# Changes to a minibinder against a YdhG-like domain-containing protein

The target was a YdhG-like domain-containing protein from Myxococcota.

Target sequence: MATKSRREAATTTKQPSQGTKKPAAPRASPAAPRKRTSIPEPGGATVTAFLDQLDHPLKKEIHVVRQLILGVSPEIREEIKWNAPSFRTTEHFATFNLRTQDRVRLILHTGAKAKKPAQQKGRIEDPEGLLEWLAEDRCLVTLISSADIESKRAALEAILSAWIARMESP

Starting binder sequence: QREKKERLFEAMLRVYKENRGLFGEDGSFSPEAARALLRLVRAEGNADAAVVDEVERDEDEMFEFWLQIEAEAR

Computed backbone of the complex, before any changes:
């Protein structure tokens, strides 16, 4: 279930739309419908619950980056792995570092199981200098505020897309 | 249990920072590198040996620690 069944264990999300006929005139659609989640994402509820309990000064910003990542491709799945929100397609490629309290840090990587990790360093265009390389297949992105996220959004989306494409290329 | 793993993390981070030259310049994760780090931590005696042994036997858990240690060391 957890793997691909981004849908079931959370069937509890019955609330899908029952009384929503009244467009909550007020909160019409907005935050909610996104979860048209009639087939719920298997990791979404779990990540949400984890973040709800998280005591991090930049929790709102973490949520913004979370949604930014999910928006890069409909194939991206999320779950808690390695004690943090982590994102995958076939393999995990991005995991939050939550220990640092005064910034949001995202670790880009190629997963735990690669015997010979794909080389990403030097192969990902980074004209705005968002990446701090830790290894040939691992780097950090650091974001310090909502404004910082918005200023880097397009560049980060492009980096994530390229990162995933290189991992998916046989 | 959680407290013991937090102490292990702190010990690993400290030993990692003190011994960066031992982990290669390309910094790729490998079980061998993680075991070497755990071995140094075990020798110092600052972390619970049973927890060290538990983590050493689980490559996925070794990756979890390594991933976070690298980020925190920067």
């Amino acid at each position: 279930m957890a793997t691909k069944s981004r849908r079931e264990a959370a069937t509890t999300t019955k609330q899908p739309s029952q009384g929503t006929k009244k467009p909550a005139a007020p909160r019409a659609s907005p935050a909610a419908p996104r979860k048209r989640t009639s087939i719920p994402e298997p990791g979404g509820a779990t990540v949400t619950a984890f973040l709800d309990q998280l005591d991090h000064p930049l929790k709102k910003e973490i949520h913004v980056v979370r949604q930014l990542i999910l928006g890069v491709s409909p194939e991206i799945r999320e779950e808690i792995k390695w004690n943090a929100p982590s994102f995958r397609t076939t393999e995990h490629f991005a995991t939050f570092n939550l220990r640092t309290q005064d910034r949001v840090r995202l670790i880009l990587h190629t997963g735990a199981k690669a015997k010979k990790p794909a080389q990403q360093k030097g192969r990902i265009e980074d004209p705005e200098g968002l990446l701090e390389w830790l290894a040939e297949d691992r780097c950090l992105v650091t974001l310090i505020s909502s404004a910082d996220i918005e200023s880097k959004r397009a560049a980060l989306e492009a980096i994530l897309s390229a990162w995933i494409a290189r991992m998916e290329s046989p | 249990q959680r407290e013991k793993k937090e102490r292990l993390f702190e010990a690993m981070l400290r030993v990692y920072k003190e011994n960066r030259g031992l982990f290669g310049e390309d910094g790729s994760f490998s079980p061998e590198a993680a075991r070497a780090l755990l071995r140094l931590v075990r020798a110092e005696g600052n972390a619970d040996a049973a927890v060290v042994d538990e983590v050493e036997r689980d490559e996925d858990e070794m990756f979890e620690f390594w991933l976070q240690i690298e980020a925190e060391a920067r």

All structures and binding outcomes here were computed predictions, and none was measured in an experiment.

## p.Phe9Glu

In our computational screen, p.Phe9Glu was predicted to weaken binding relative to the starting design, which remained the running best. Phe9, in binder helix 1, had rested against target Arg99, whereas glutamate only grazed it. The binder shifted, losing its salt bridge from Glu6 to target Arg99 and its hydrogen bonds from Asp60 to target Trp82 and from Glu72 to target Thr100. A ring's broad surface apparently served better here than a charge complementary to arginine.

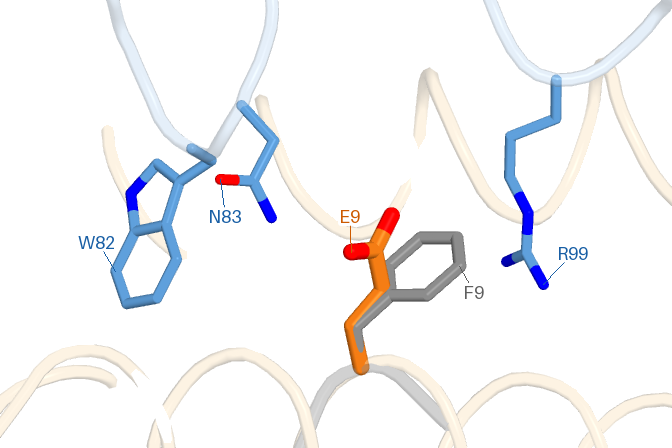
Binder change p.Phe9Glu, with the old binder laid onto the new pose, the old side chain in gray, the new one in orange, and target Trp82, Asn83 and Arg99 in blue. Each close-up shows one of several predicted models, with close polar atoms joined by dashes; some don't hold up in repeat predictions, and the text doesn't count them.

## p.Glu64Lys

The p.Glu64Lys variant was predicted to bind less strongly and was dropped. In binder helix 4, both glutamate and lysine lay against target Trp82, so the contacts did not explain the loss. Reversing the charge may have been unfavorable near target Lys81.

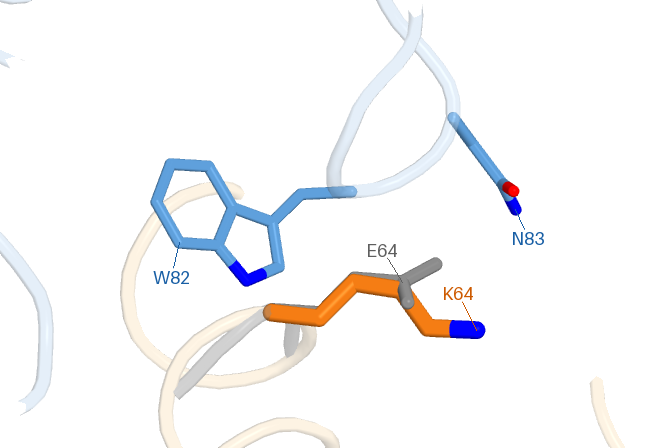
Binder change p.Glu64Lys with target Trp82 and Asn83.

## p.Arg2Gln

The takeaway for p.Arg2Gln was that predicted binding held steady. Neither residue at this site in binder helix 1 made lasting contact with the target. Elsewhere, the hydrogen bond from binder Asp60 to target Trp82 disappeared at little apparent cost. The starting design remained the running best.

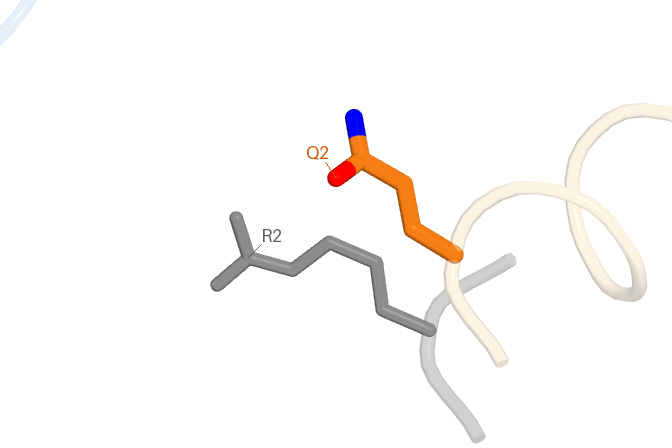
Binder change p.Arg2Gln, with no target residue near enough to draw.

## p.Glu72Ser

As far as predicted binding went, p.Glu72Ser was neutral, and it was not kept. Glu72, in binder helix 4, had hydrogen-bonded to target Asn97 and Thr100 and leaned on target Arg99. Serine retained only the bond to Asn97, which suggested that a small polar side chain was enough here.

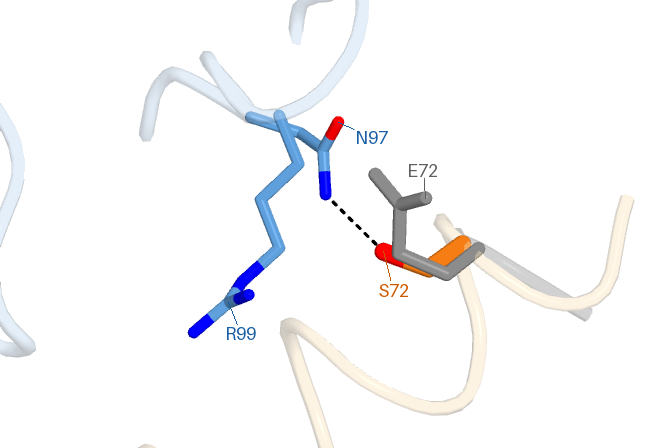
Binder change p.Glu72Ser with target Asn97 and Arg99, the old binder laid onto the new pose.

## p.Phe29Val

In the screen, p.Phe29Val was predicted to weaken binding greatly, and it was discarded. This binder loop position only brushed target Arg138 before and after, so direct contact did not account for the loss. The pose shifted, hinting that the large ring supported the binder's own structure in a way that the smaller, branched valine could not.

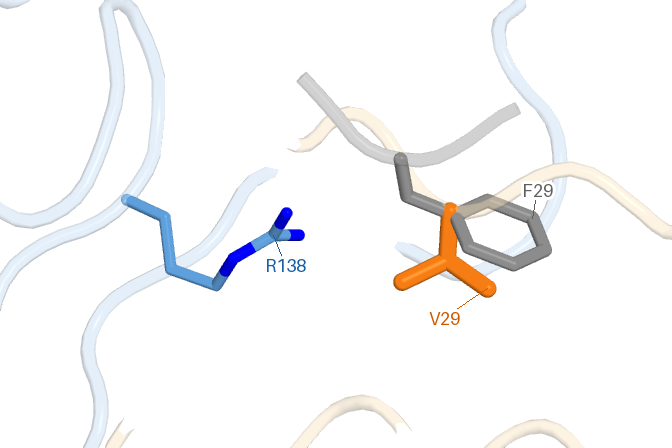
Binder change p.Phe29Val with target Arg138.

## p.Phe63His

The p.Phe63His variant was predicted to bind more strongly and became the running best. Phe63, in binder helix 4, had nestled against target Trp82, His109, Gly111 and Ala112. Histidine gave up Trp82, kept the others and added a hydrogen bond to the Gly111 backbone. A flat ring with polar nitrogens plausibly suited the accessible backbone of this target loop.

The pose also shifted. Binder Phe9 reached target Trp82, binder Glu64 moved from Trp82 to target Lys81, and binder Glu6 hydrogen-bonded to target Asn83. The hydrogen bonds from binder Asp60 to target Trp82 and from binder Glu72 to target Thr100 were lost. The gain may therefore have reflected the wider rearrangement too.

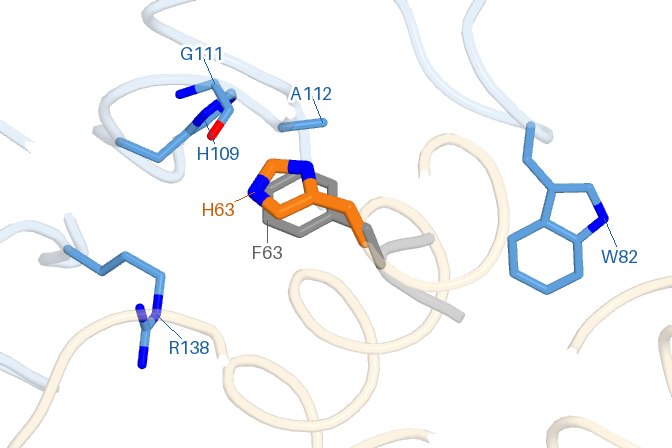
Binder change p.Phe63His with target Trp82, His109, Gly111, Ala112 and Arg138.

## p.Gln68Arg

The takeaway for p.Gln68Arg was that modelled binding deteriorated, so glutamine stayed. From binder helix 4, Gln68 had lain against target Trp82 and Asn97, hydrogen-bonding to Asn97 and to the backbone of target Phe96. Arginine found no stable contact, and the binder sat differently. The longer, charged side chain probably could not replace a neutral amide that can both donate and accept hydrogen bonds.

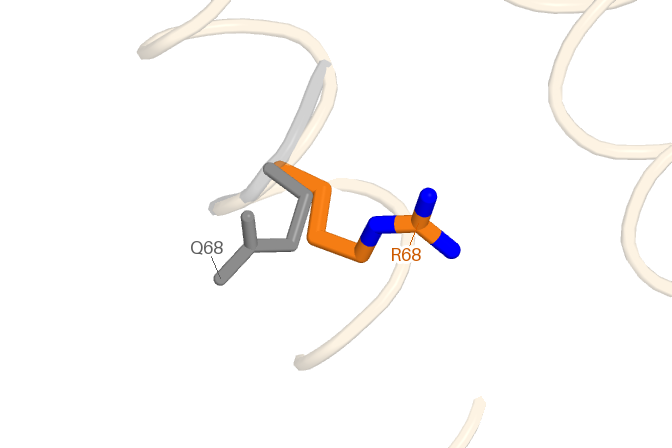
Binder change p.Gln68Arg, with the old binder laid onto the new pose and no target residue near enough to draw.

## p.Phe29Tyr

For predicted binding to the target, p.Phe29Tyr was beneficial, and it joined His63 in the running best. Phenylalanine in this binder loop had grazed target Arg138, and tyrosine lightly touched target Asp137 as well. Such faint contacts left the gain unexplained. Taken with the valine result, it suggested that the site favored an aromatic ring and had room for a polar tip.

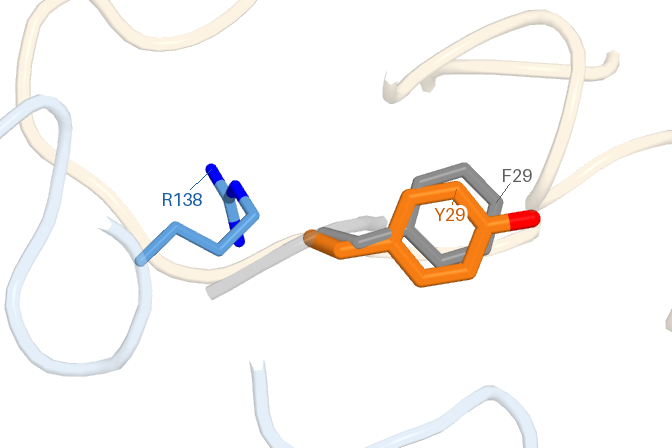
Binder change p.Phe29Tyr with target Arg138.

## p.Arg74Lys

In our screen, p.Arg74Lys was predicted to leave binding about the same, and it was not adopted. Arg74, the binder's last residue, had rested on target Leu134 and Leu140. Lysine did likewise and also reached target Glu132, while binder Glu10 gained a salt bridge to target Arg99. Arginine and lysine both have a greasy stem and a positive tip, which probably made them interchangeable.

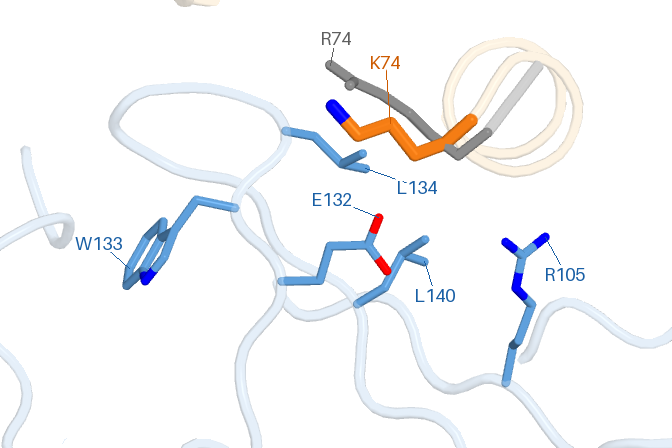
Binder change p.Arg74Lys with target Arg105, Glu132, Trp133, Leu134 and Leu140.

## p.Glu72Arg

The p.Glu72Arg variant was expected to bind less strongly and was set aside. In the running best, binder Glu72 hydrogen-bonded to target Asn97 and lay against target Arg99. Arginine held no consistent contact, and the binder took another pose. Since serine had been tolerated, added length or repulsion from Arg99 seemed a likelier cause than removal of the acid.

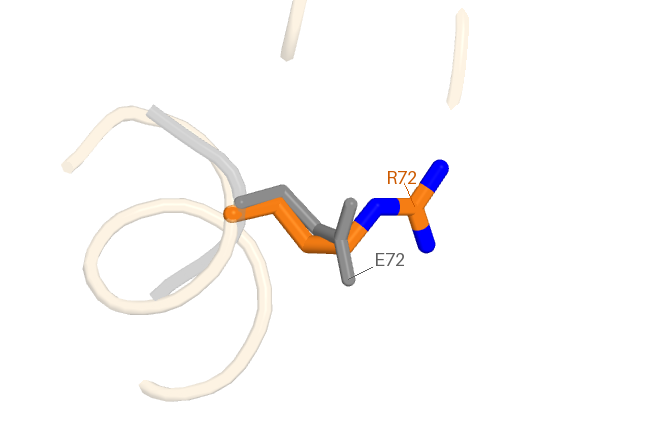
Binder change p.Glu72Arg, with the old binder laid onto the new pose and no target residue near enough to draw.

## p.Glu72Trp

The takeaway for p.Glu72Trp was that predicted binding deteriorated sharply, so Glu72 stayed in the binder. Tryptophan still met target Arg99 but lost the hydrogen bond to target Asn97. The backbone of binder Ala71 also lost its bond to target Arg105, although binder Glu64 gained one to target Thr95. The bulky ring may have kept the end of helix 4 from seating closely.

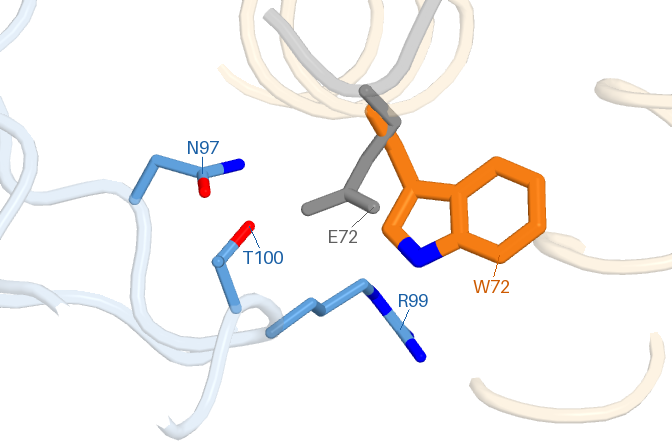
Binder change p.Glu72Trp with target Asn97, Arg99 and Thr100.

## p.Leu67Phe

As far as computed binding went, p.Leu67Phe was highly detrimental, and it was rejected. Leu67, in binder helix 4, had fitted against target Ile107, His109 and Arg138. The variant could not be placed reliably on the target, so its contacts were unknown. A larger, rigid ring may have overfilled a space that accommodated leucine.

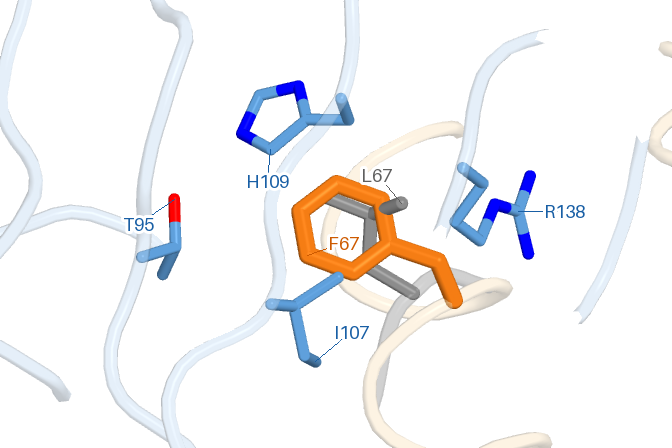
Binder change p.Leu67Phe with target Thr95, Ile107, His109 and Arg138.

## p.Arg74Ser

In the screen, p.Arg74Ser was predicted to leave binding essentially unchanged, and the running best kept arginine. Serine traded the contacts with target Leu134 and Leu140 for a hydrogen bond to target Arg105, while binder Glu70 settled against Leu134. These gains may have offset the losses, so a long, positive side chain did not appear essential at the binder's end.

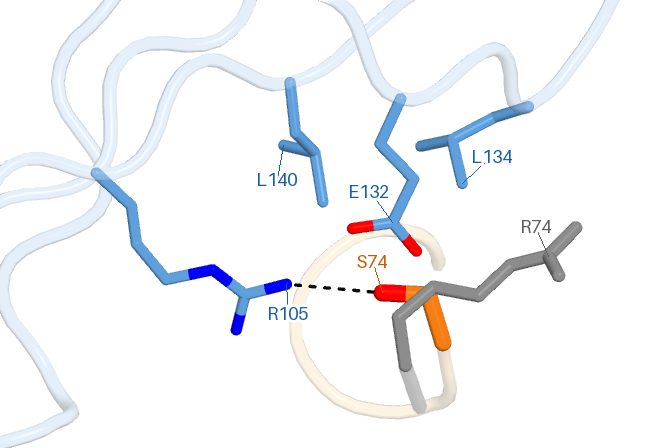
Binder change p.Arg74Ser with target Arg105, Glu132, Leu134 and Leu140.

## p.Arg74Asp

The p.Arg74Asp variant was predicted to bind far less strongly and was dropped. Whereas binder Arg74 had covered target Leu134 and Leu140, aspartate gave no trustworthy binding arrangement. Because lysine and serine were both tolerated, the likely problem was a negative charge beside these leucines and target Glu132.

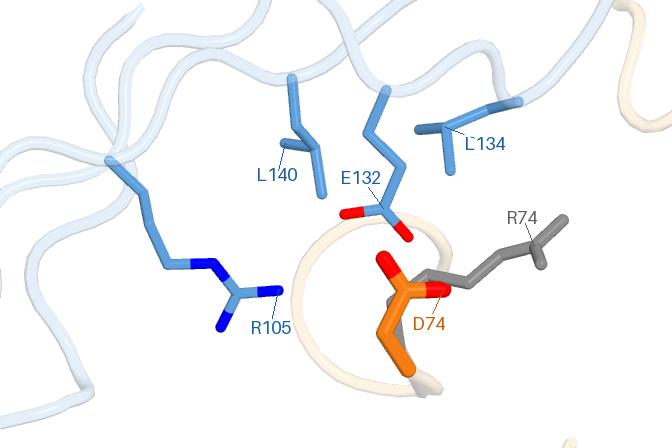
Binder change p.Arg74Asp, laid onto the earlier design's pose, with target Arg105, Glu132, Leu134 and Leu140.

## p.Glu64Arg

For p.Glu64Arg, the takeaway was a steep fall in predicted binding, and the change was not kept. Binder Glu64 had lain against target Lys81, but with arginine the binder's placement was too uncertain to read contacts from. Both positive residues tried here had fared poorly, consistent with repulsion from Lys81.

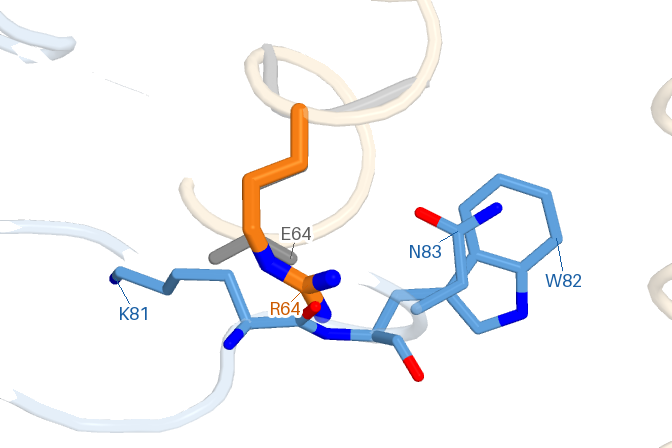
Binder change p.Glu64Arg, laid onto the earlier design's pose, with target Lys81, Trp82 and Asn83.

## p.Glu6Tyr

In terms of modelled binding, p.Glu6Tyr was detrimental, and glutamate was retained. Glu6, in binder helix 1, had formed a salt bridge with target Arg99. Tyrosine leaned on target Trp82 instead, and binder Gln68 lost its contact with that ring. Binder Glu10 and Glu72 gained salt bridges to Arg99, but these apparently did not make up for the original arrangement.

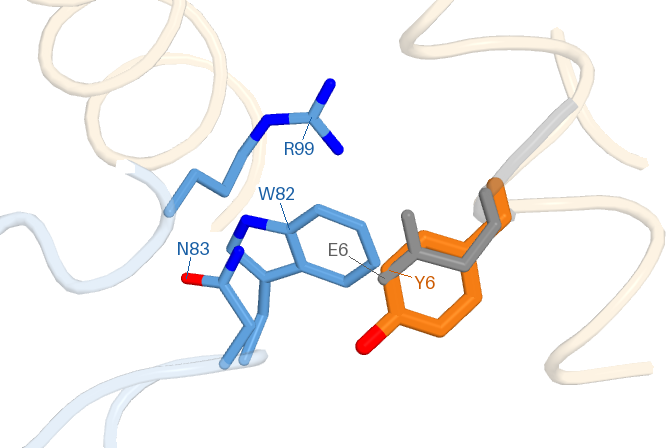
Binder change p.Glu6Tyr with target Trp82, Asn83 and Arg99.

## p.Asp26Gly

In our computational screen, p.Asp26Gly was predicted to strengthen binding, and it was carried into the running best. Asp26, in a binder loop, had only skimmed target Leu134, Ala135 and Glu136. Glycine formed a backbone-to-backbone hydrogen bond with Glu136, and binder Arg74 came to rest on target Glu132. Glycine's flexibility and lack of a side chain may have let the loop approach more closely, and removing an acid near target Glu136 and Asp137 may also have helped.

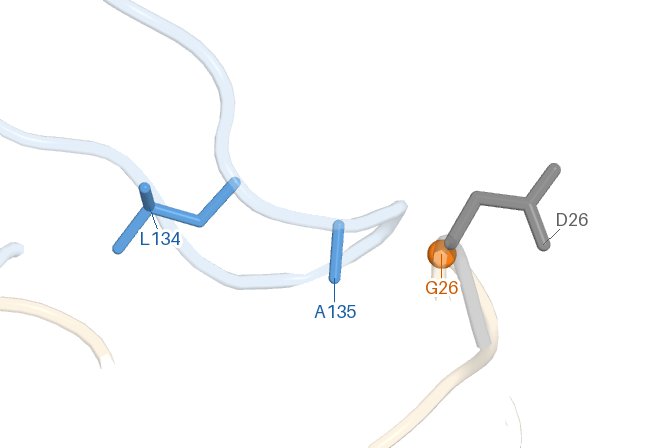
Binder change p.Asp26Gly with target Leu134 and Ala135.

## p.His63Lys

The p.His63Lys variant was expected to bind much less strongly and was discarded. Binder His63 had sat against target His109, Gly111 and Ala112 and hydrogen-bonded to the Gly111 backbone. Lysine made no persistent contact, and the binder adopted a different pose. As phenylalanine and histidine had both engaged this target loop, a ring seemed to fit it better than a flexible, charged chain.

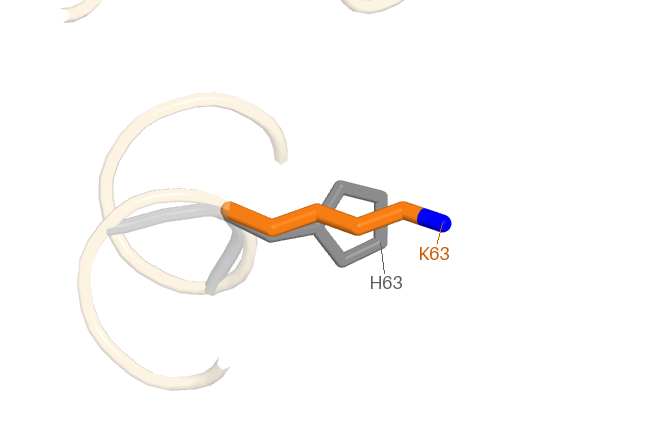
Binder change p.His63Lys, with the old binder laid onto the new pose and no target residue near enough to draw.

## p.Asp26Gly, p.Phe29Tyr and p.Phe63His together

The overall best design carried p.Asp26Gly, p.Phe29Tyr and p.Phe63His. It was predicted to bind far better than the starting design, and its interface was modelled with confidence.

Final binder sequence: QREKKERLFEAMLRVYKENRGLFGEGGSYSPEAARALLRLVRAEGNADAAVVDEVERDEDEMHEFWLQIEAEAR

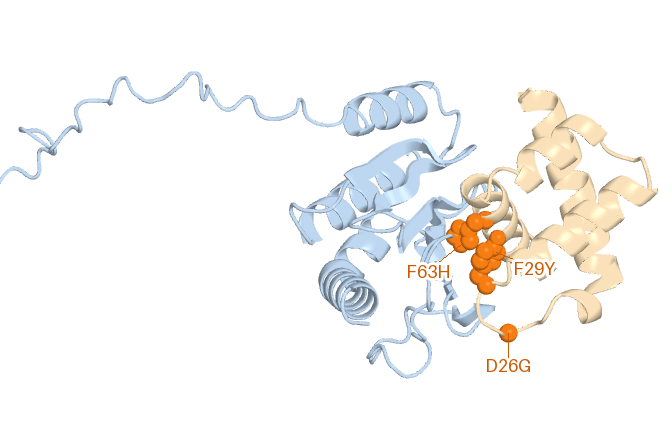
The whole final complex, with the target in pale blue, the binder in pale orange and the side chains that differ from the start as orange spheres.

The predictions favored an interface carried by binder helix 4, lying against the target's strands and neighboring loops. Along that helix, they preferred histidine at 63 for the target Gly111 backbone, glutamate at 64 beside target Lys81, leucine at 67 against target Ile107 and His109, and glutamine at 68 for target Phe96 and Asn97. At 72, either glutamate or serine could bond to Asn97. Binder Asp60 and Glu70 formed salt bridges with target Lys81 and Arg138, respectively, and binder Ala71 sat against target Asn97 and Ile107, though these positions were never varied.

Outside that helix, the predictions favored binder Glu6 paired with target Arg99, and binder Phe9 against target Trp82 and Arg99. In the binder loop they favored glycine at 26 and tyrosine at 29, with the backbones of Gly26, Gly27 and Tyr29 bonding to target Glu136, Asp137 and Arg138 in turn. Binder position 2 tolerated glutamine, and position 74 accepted arginine, lysine or serine.

The binder changes to avoid, according to the predictions, were lysine or arginine in the helix 4 positions 63, 64, 68 and 72, bulky rings at 6, 67 and 72, acids at 9 and 74, and loss of the aromatic ring at 29.